# Designing a minibinder against a DUF2493 domain-containing protein

Target, a DUF2493 domain-containing protein from unclassified Candidatus Omnitrophota: MTHYVVITGSRSITHSENIPLLIDSLIKRGVEIVVGDAPGVDRLVVAEAIKRGYGKHVTVVGTHGGCRNRFATDKVGRIIKLSSSYLARNLYMVGLSKECFAIWDGKSRGTKFTFETAKKAGLEVSVIYEGR

Starting minibinder: MSIEELIRRVMRKFGQSEEKIKSFLNEVENVTDEHAITILVGLLRVATGKSKEEIEKVIEEVKNQ

Structure prediction before any mutation:
Amino acid sequence: MTHYVVITGSRSITHSENIPLLIDSLIKRGVEIVVGDAPGVDRLVVAEAIKRGYGKHVTVVGTHGGCRNRFATDKVGRIIKLSSSYLARNLYMVGLSKECFAIWDGKSRGTKFTFETAKKAGLEVSVIYEGR
Amino acid sequence: MSIEELIRRVMRKFGQSEEKIKSFLNEVENVTDEHAITILVGLLRVATGKSKEEIEKVIEEVKNQ
């Protein structure tokens, strides 16, 4: 049974000591990684996974008919282009997954909305503060 | 059974209104059947508090009708 983990996080976070550690732990568990297409955390997650040869186990979910961050699109396992709302993207990610990690600056509303949606859906949610 | 009819039947089983069903079908109009089902699972988990496994069991039951 495939285990999917959502990683969400703030657009403002351009460097993180925690993201490499999180990615290493998830690789050891053999899980699939699901992430959005935003700058910040999403981009860092994809970059760290690809660096470790784990890109084929990453699914990037974009909204409104496109993927906003098109870096390394041929190096991830799956890109899902939803021609639907931001809410549909979040529901897709939580519908697929049992765990959510949020790397959060303590302020961004989009990240808060995503991990609160995950909580309502019954996912195990871990919030990692990166607001320095 | 079409994906539209599957979604309608499943959403009715979970007590969703006809208005909410129509809205959802519009939301998933241009996604694949697989993606629409995954979004549906997410929606029903939030709306009802039921587990992924319970919702997926109902989906499979309706598919086999």
């Amino acid at each position: 049974m495939t285990h999917y983990v959502v990683i969400t996080g703030s657009r403002s976070i351009t460097h993180s000591e925690n993201i490499p550690l999180l990615i290493d732990s998830l690789i050891k568990r053999g899980v699939e990684i699901v992430v959005g297409d935003a700058p910040g955390v999403d981009r860092l997650v994809v970059a760290e996974a690809i660096k470790r040869g784990y890109g084929k186990h990453v699914t990037v979910v974009g909204t409104h008919g496109g993927c906003r961050n098109r870096f390394a699109t041929d190096k991830v396992g799956r890109i899902i282009k939803l021609s639907s709302s931001y809410l549909a993207r979040n529901l897709y990610m939580v519908g697929l997954s049992k765990e959510c990690f949020a790397i959060w600056d303590g302020k961004s509303r989009g990240t808060k909305f995503t991990f609160e949606t995950a909580k309502k859906a019954g996912l195990e949610v871990s919030v990692i503060y990166e607001g320095r | 059974m079409s994906i539209e009819e599957l979604i309608r039947r499943v959403m009715r089983k979970f007590g969703q209104s006809e208005e909410k069903i129509k809205s959802f079908l519009n939301e998933v109009e241009n996604v694949t059947d697989e993606h629409a089902i995954t979004i549906l699972v997410g929606l029903l988990r939030v709306a009802t508090g039921k587990s992924k496994e319970e919702i997926e069991k109902v989906i499979e039951e309706v598919k086999n009708q």

All structures here are models, and every effect on binding is an estimate drawn from them that has yet to face an experiment.

## The third helix and its surroundings

What does V46L do in the binder's third helix? It is predicted to be damaging. V46 rests against the target's K120 and A121, whereas leucine keeps K120 but trades A121 for T117. Binder E27 also picks up target S84. The longer side chain may fit less snugly beside A121, and the starting design remains the reference, the design to beat.

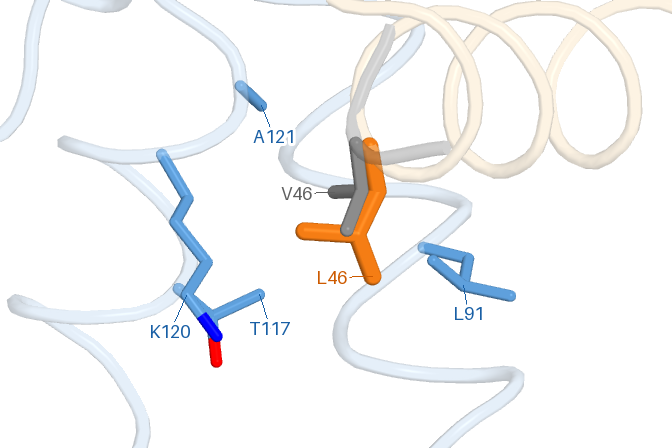
V46L beside target L91, T117, K120 and A121, with the old side chain gray, the new one orange and target residues blue. Here and below, any dashes link polar atoms that lie close in one sampled model; the discussion ignores those that don't recur across predictions.

How does the binder fare with I3N+H35E? The pair is predicted to be advantageous and becomes the reference. Position 3, in the first helix, has no lasting target contact either way. E35, in the third, lies against the target's I80, L82 and Y92 just as histidine did. These contacts don't explain the gain, and neither substitution can be credited alone.

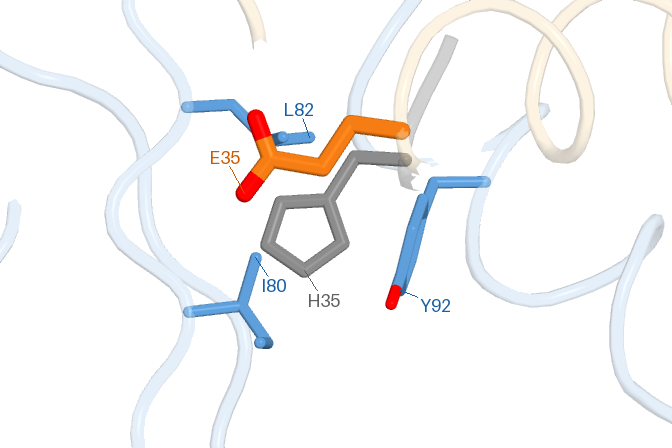
H35E with target I80, L82 and Y92.

What about an aromatic ring in the third helix, with L43Y? The prediction is that it is tolerated. Tyrosine meets target L91, as leucine does, and its extra bulk finds no new partner. The reference keeps L43.

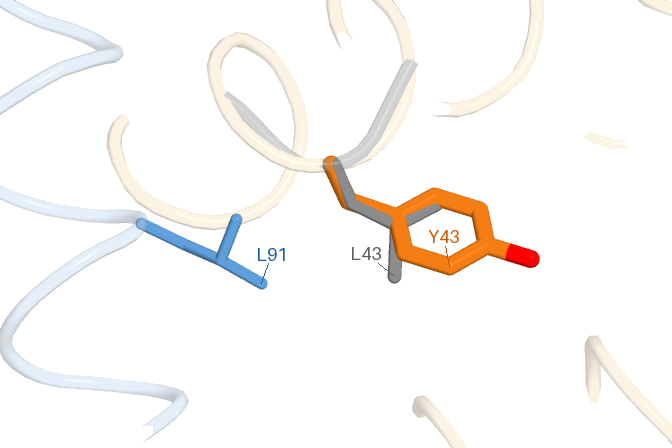
L43Y next to target L91.

## Around target residues 84 to 95

What happens with E27M, in the binder's second helix? This step is predicted to be advantageous. Glutamate hydrogen-bonds to target S85, including its backbone, and touches A88. Methionine gives up those bonds but lies across L87, A88 and L91, while its own backbone hydrogen-bonds to S84. Binder I39 also regains a contact with target L82. A flexible, nonpolar chain plausibly suits this greasy patch better than a charged one, and M27 joins N3 and E35 in the reference.

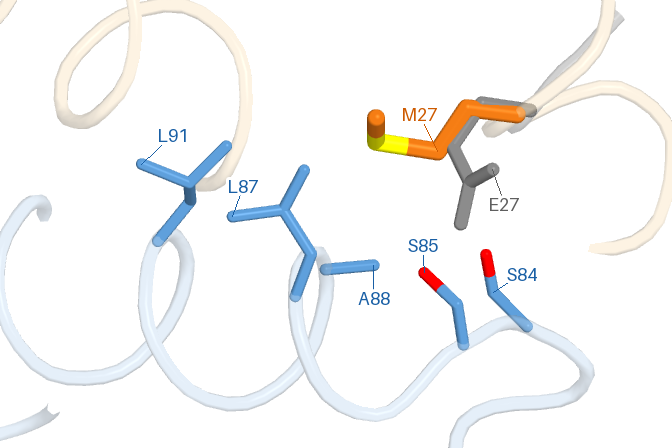
E27M among target S84, S85, L87, A88 and L91.

How does L43I+R45K play out in the third helix? It is predicted to be severely damaging, and no reliable bound arrangement emerges. In the reference, L43 touches target L91, while R45 leans on A121 and hydrogen-bonds to the backbone of V94, S97 and A121. Lysine keeps the charge but lacks arginine's broad fan of hydrogen-bond donors. That could be the cause, though this step cannot separate it from the effect of isoleucine.

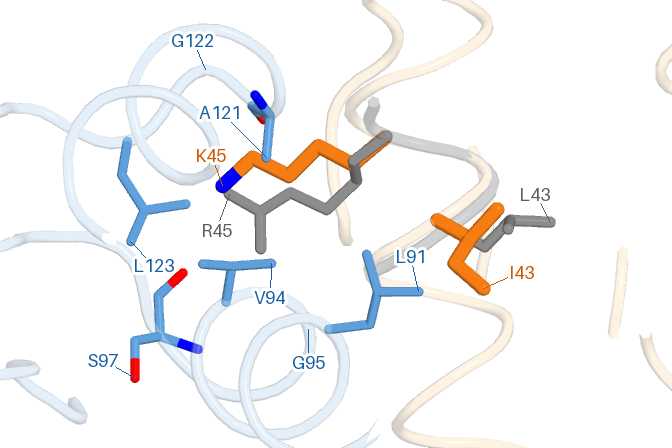
L43I+R45K laid onto the reference pose, with target L91, V94, S97 and A121.

And N30S+I39L, which alters a binder loop and the third helix? The models predict a damaging effect. N30 only grazes target S83, and serine holds no steady contact. L39 keeps the target's A88, L91 and Y92 but loses L82. Binder E35 loses L82 too, and M27 loses its bond to S84, although T38 gains G95. Either substitution could be behind this rearrangement, and neither is kept.

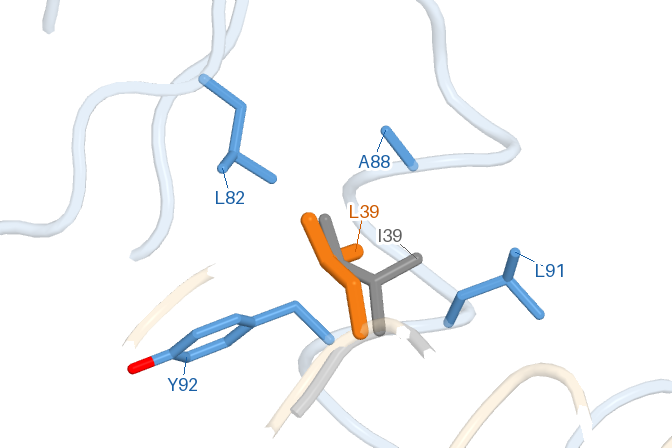
I39L with target L82, A88, L91 and Y92.

What if L43G removes a side chain altogether? This is predicted to be tolerated. Glycine scarcely reaches target L91, while binder T38 adds a contact with G95. The packing of L43 therefore seems to contribute little, but removing it brings no gain, so the reference stands.

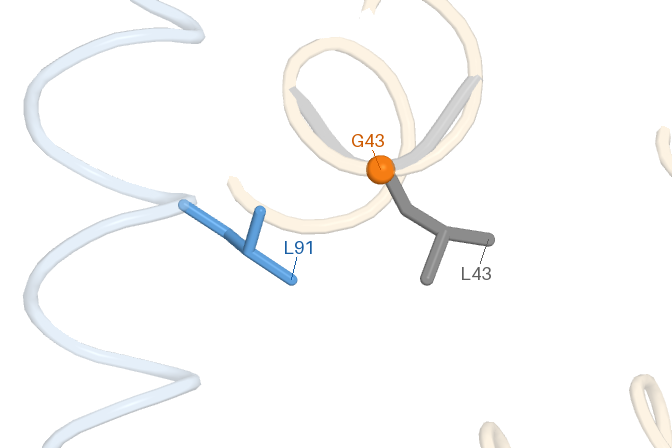
L43G next to target L91.

Next door, what comes of G42L? The predicted effect is highly damaging. G42 sits just within reach of the target's L91, V94 and G95, and with leucine there the complex cannot be modeled with confidence. Glycine probably lets the binder's helix lie close against the target's, leaving no room for a bulky side chain. A residue with only faint contacts can still matter.

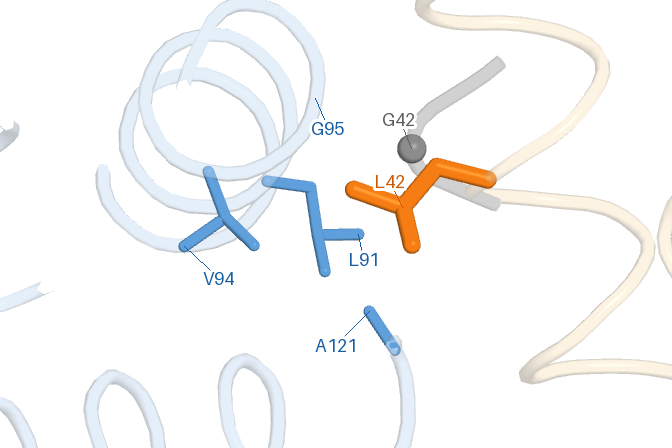
G42L facing target L91, V94, G95 and A121.

What is the effect of T38V+L43Y? Together they are predicted to be tolerated. Valine, similar in shape to threonine, keeps the target's Y92 and L96 and adds G95. Y43 again meets L91, while binder I39 loses A88. The threonine hydroxyl appears dispensable, at least in this pairing, and the reference is unchanged.

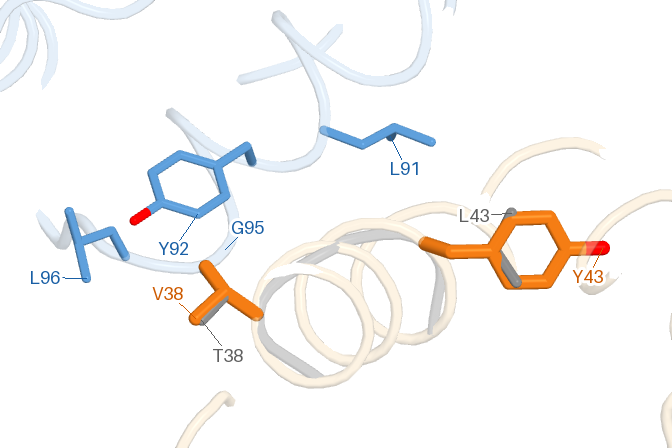
T38V+L43Y with target L91, Y92, G95 and L96.

## The binder's loop at position 30

What does N30D do by itself? Here the prediction is damaging. The faint contact with target S83 disappears, binder M27 loses its backbone bond to S84, and I39 loses A88. That same bond vanished in the variant carrying N30S, so asparagine may help hold the loop and the neighboring helix in place. N30 stays.

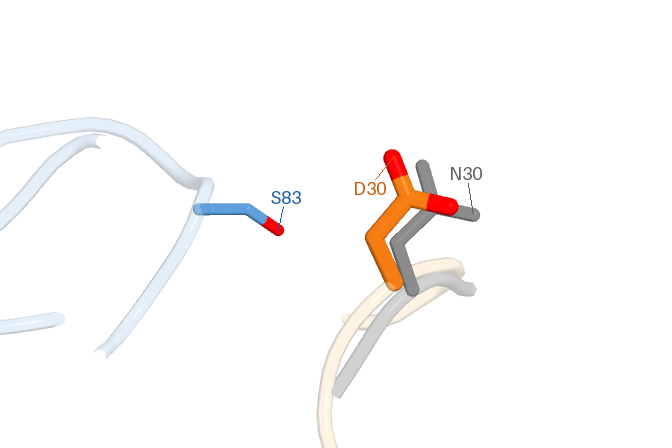
N30D near target S83.

## The face of the third helix

How does R45Q fare? It is predicted to be strongly damaging. The models find no convincing placement for the binder once it lacks the arginine that bonds to the target backbone at V94, S97 and A121. Glutamine is shorter and neutral, and probably cannot bridge those carbonyl oxygens. As a lone substitution, it points directly to the importance of R45.

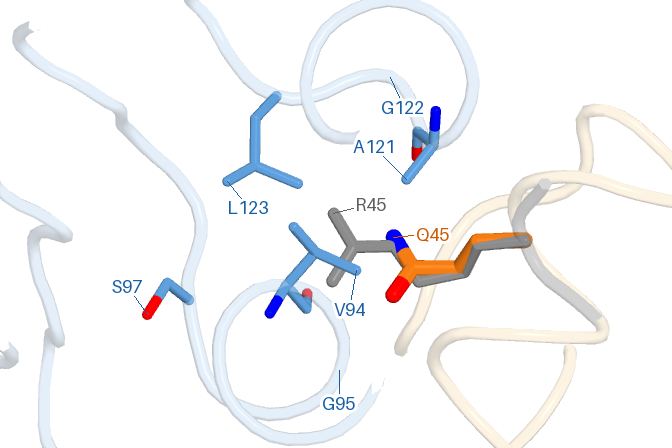
R45Q laid onto the reference pose, with target V94, S97 and A121.

What about introducing an arginine, with L43R? A heavily damaging effect is predicted, and the binder's position becomes uncertain. Tyrosine and glycine both pass at this site, so size alone is an unlikely explanation. More plausibly, a positive charge is unwelcome beside the target's nonpolar L91.

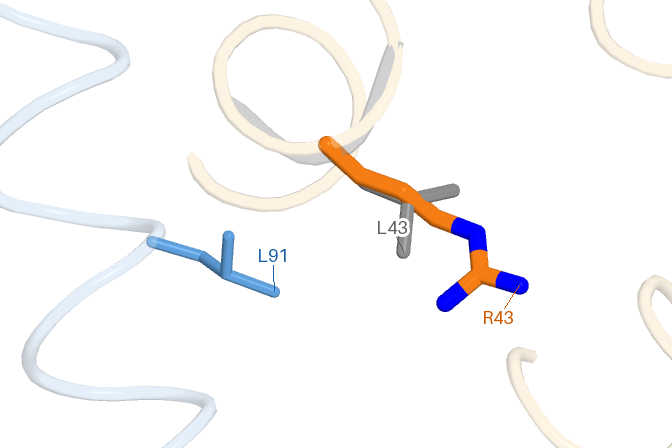
L43R laid onto the reference pose, beside target L91.

What follows from V46F? This substitution is predicted to be very damaging. Like leucine, phenylalanine contacts the target's T117 and K120 and lets go of A121. Binder T38 gains G95, while I39 loses L82. Both larger residues fare worse than their references, which suggests that the spot beside A121 suits a compact side chain.

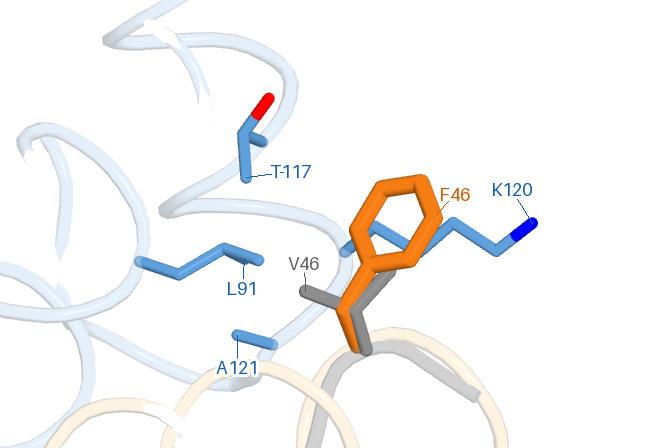
V46F with target L91, T117, K120 and A121.

Where does T38D lead? To a result predicted to be severely damaging, with no dependable model of the complex. T38 nestles against the target's Y92 and L96. Valine can stand in for it alongside L43Y, but aspartate would press a negative charge against this largely nonpolar surface, probably shedding water without gaining a partner.

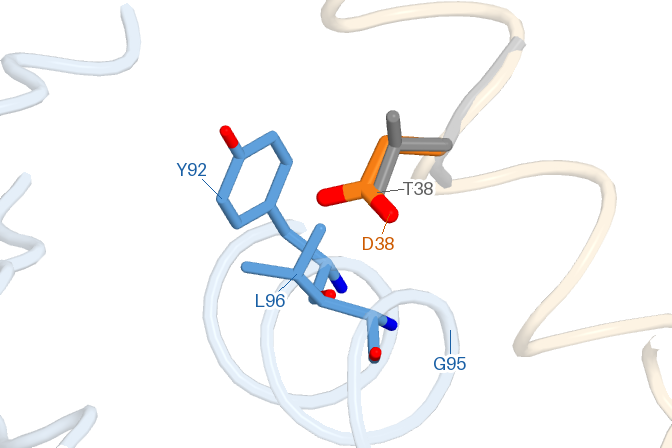
T38D laid onto the reference pose, with target Y92, G95 and L96.

How do I39F+R45Q work together? The combination is predicted to be highly damaging, leaving the binding arrangement unresolved. It replaces both the isoleucine lying among target L82, A88, L91 and Y92 and the backbone-binding arginine. Since R45Q has this effect alone, the step says little about phenylalanine at 39.

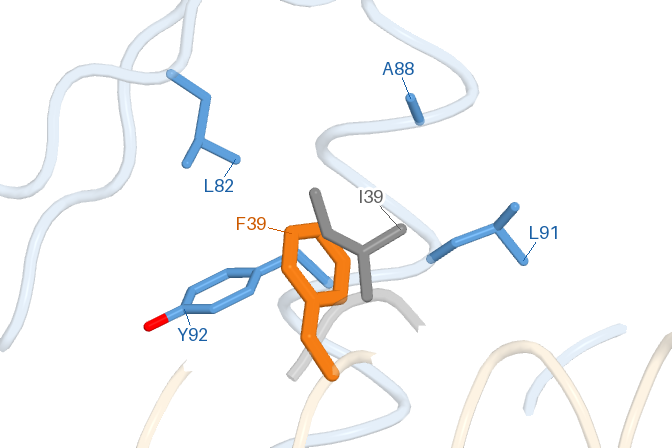
I39F with target L82, A88, L91 and Y92.

What does the smaller side chain of I39A do? The models predict a strongly damaging change. Of isoleucine's partners on the target, alanine keeps only Y92, losing L82, A88 and L91. It likely leaves a gap in the hydrophobic center of the interface, where the position needs enough bulk to reach across the patch.

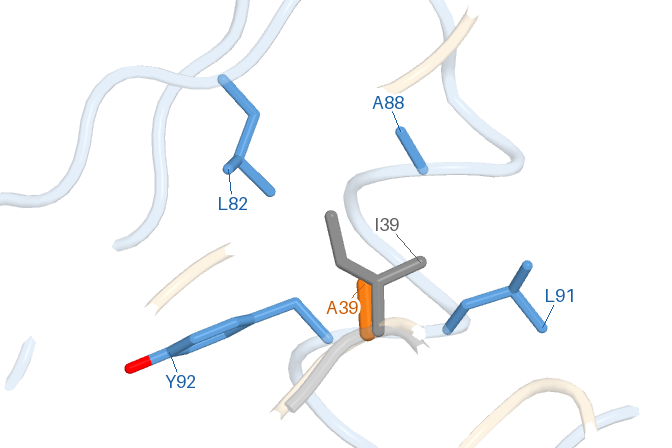
I39A among target L82, A88, L91 and Y92.

And I39V+V46I, which moves one carbon's worth of bulk along the helix? It is predicted to be very damaging, and no trustworthy complex results. Valine may underfill the space by target L82 and A88, while isoleucine may crowd K120 and A121. Both ideas agree with earlier steps, but the blame cannot be divided.

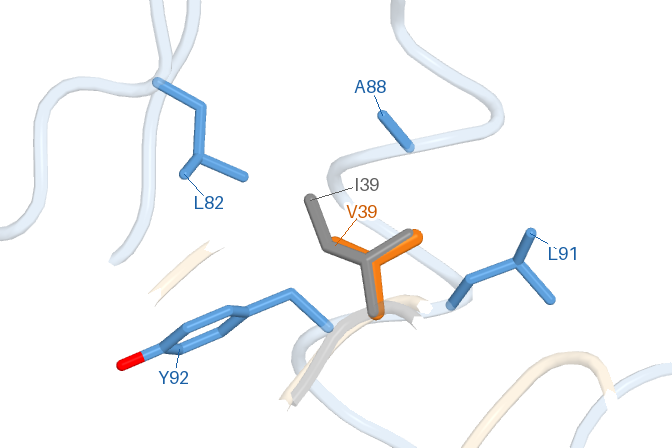
I39V laid onto the reference pose, with target L82, A88, L91 and Y92.

## The side chains beside target L91

What happens when M27L+L43M swaps methionine and leucine? The exchange is predicted to be tolerated. L27 retains the backbone bond to target S84 and the contact with A88, but no longer reaches L87 or L91. M43 still touches L91, and binder I39 loses L82. The contacts don't explain why these losses cost so little, and the reference is retained.

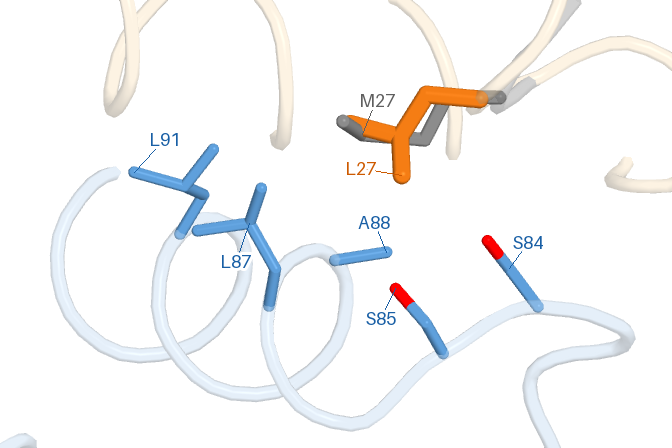
M27L with target S84, S85, L87, A88 and L91.

## What this target wants

The best design carries I3N+H35E+E27M. It is predicted to be far better than the start, and its interface is modeled with confidence.

Its sequence: MSNEELIRRVMRKFGQSEEKIKSFLNMVENVTDEEAITILVGLLRVATGKSKEEIEKVIEEVKNQ

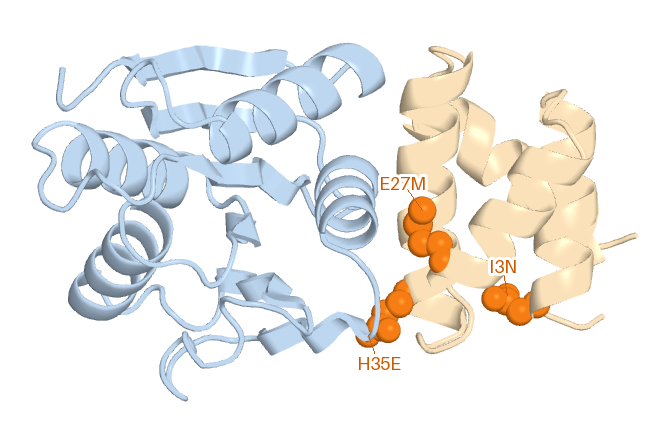
The final complex, with the target pale blue, the binder pale orange and side chains that differ from the start as orange spheres.

The predictions favor a binder helix lying close along the target's helix around L91 and Y92. Isoleucine at binder position 39 fills the hydrophobic center, glycine at 42 appears to allow the close approach, and arginine at 45 grips the target backbone at V94, S97 and A121. Position 38 suits a small, uncharged side chain such as threonine or valine, and 46 does best with valine.

At the edge, the models prefer a nonpolar residue at 27, with methionine covering the target's L87, A88 and L91, and asparagine at 30. Position 43 accepts uncharged residues from glycine to tyrosine. E35 arrives only together with N3, so its own value is unknown. Binder V41 and K52 touch target G95 and L96 respectively, and binder E53 forms a salt bridge with target K98, but these positions go untested.

The predictions argue against aspartate at 30 or 38, arginine at 43, bulk at 42 or 46, shrinking I39 and replacing R45.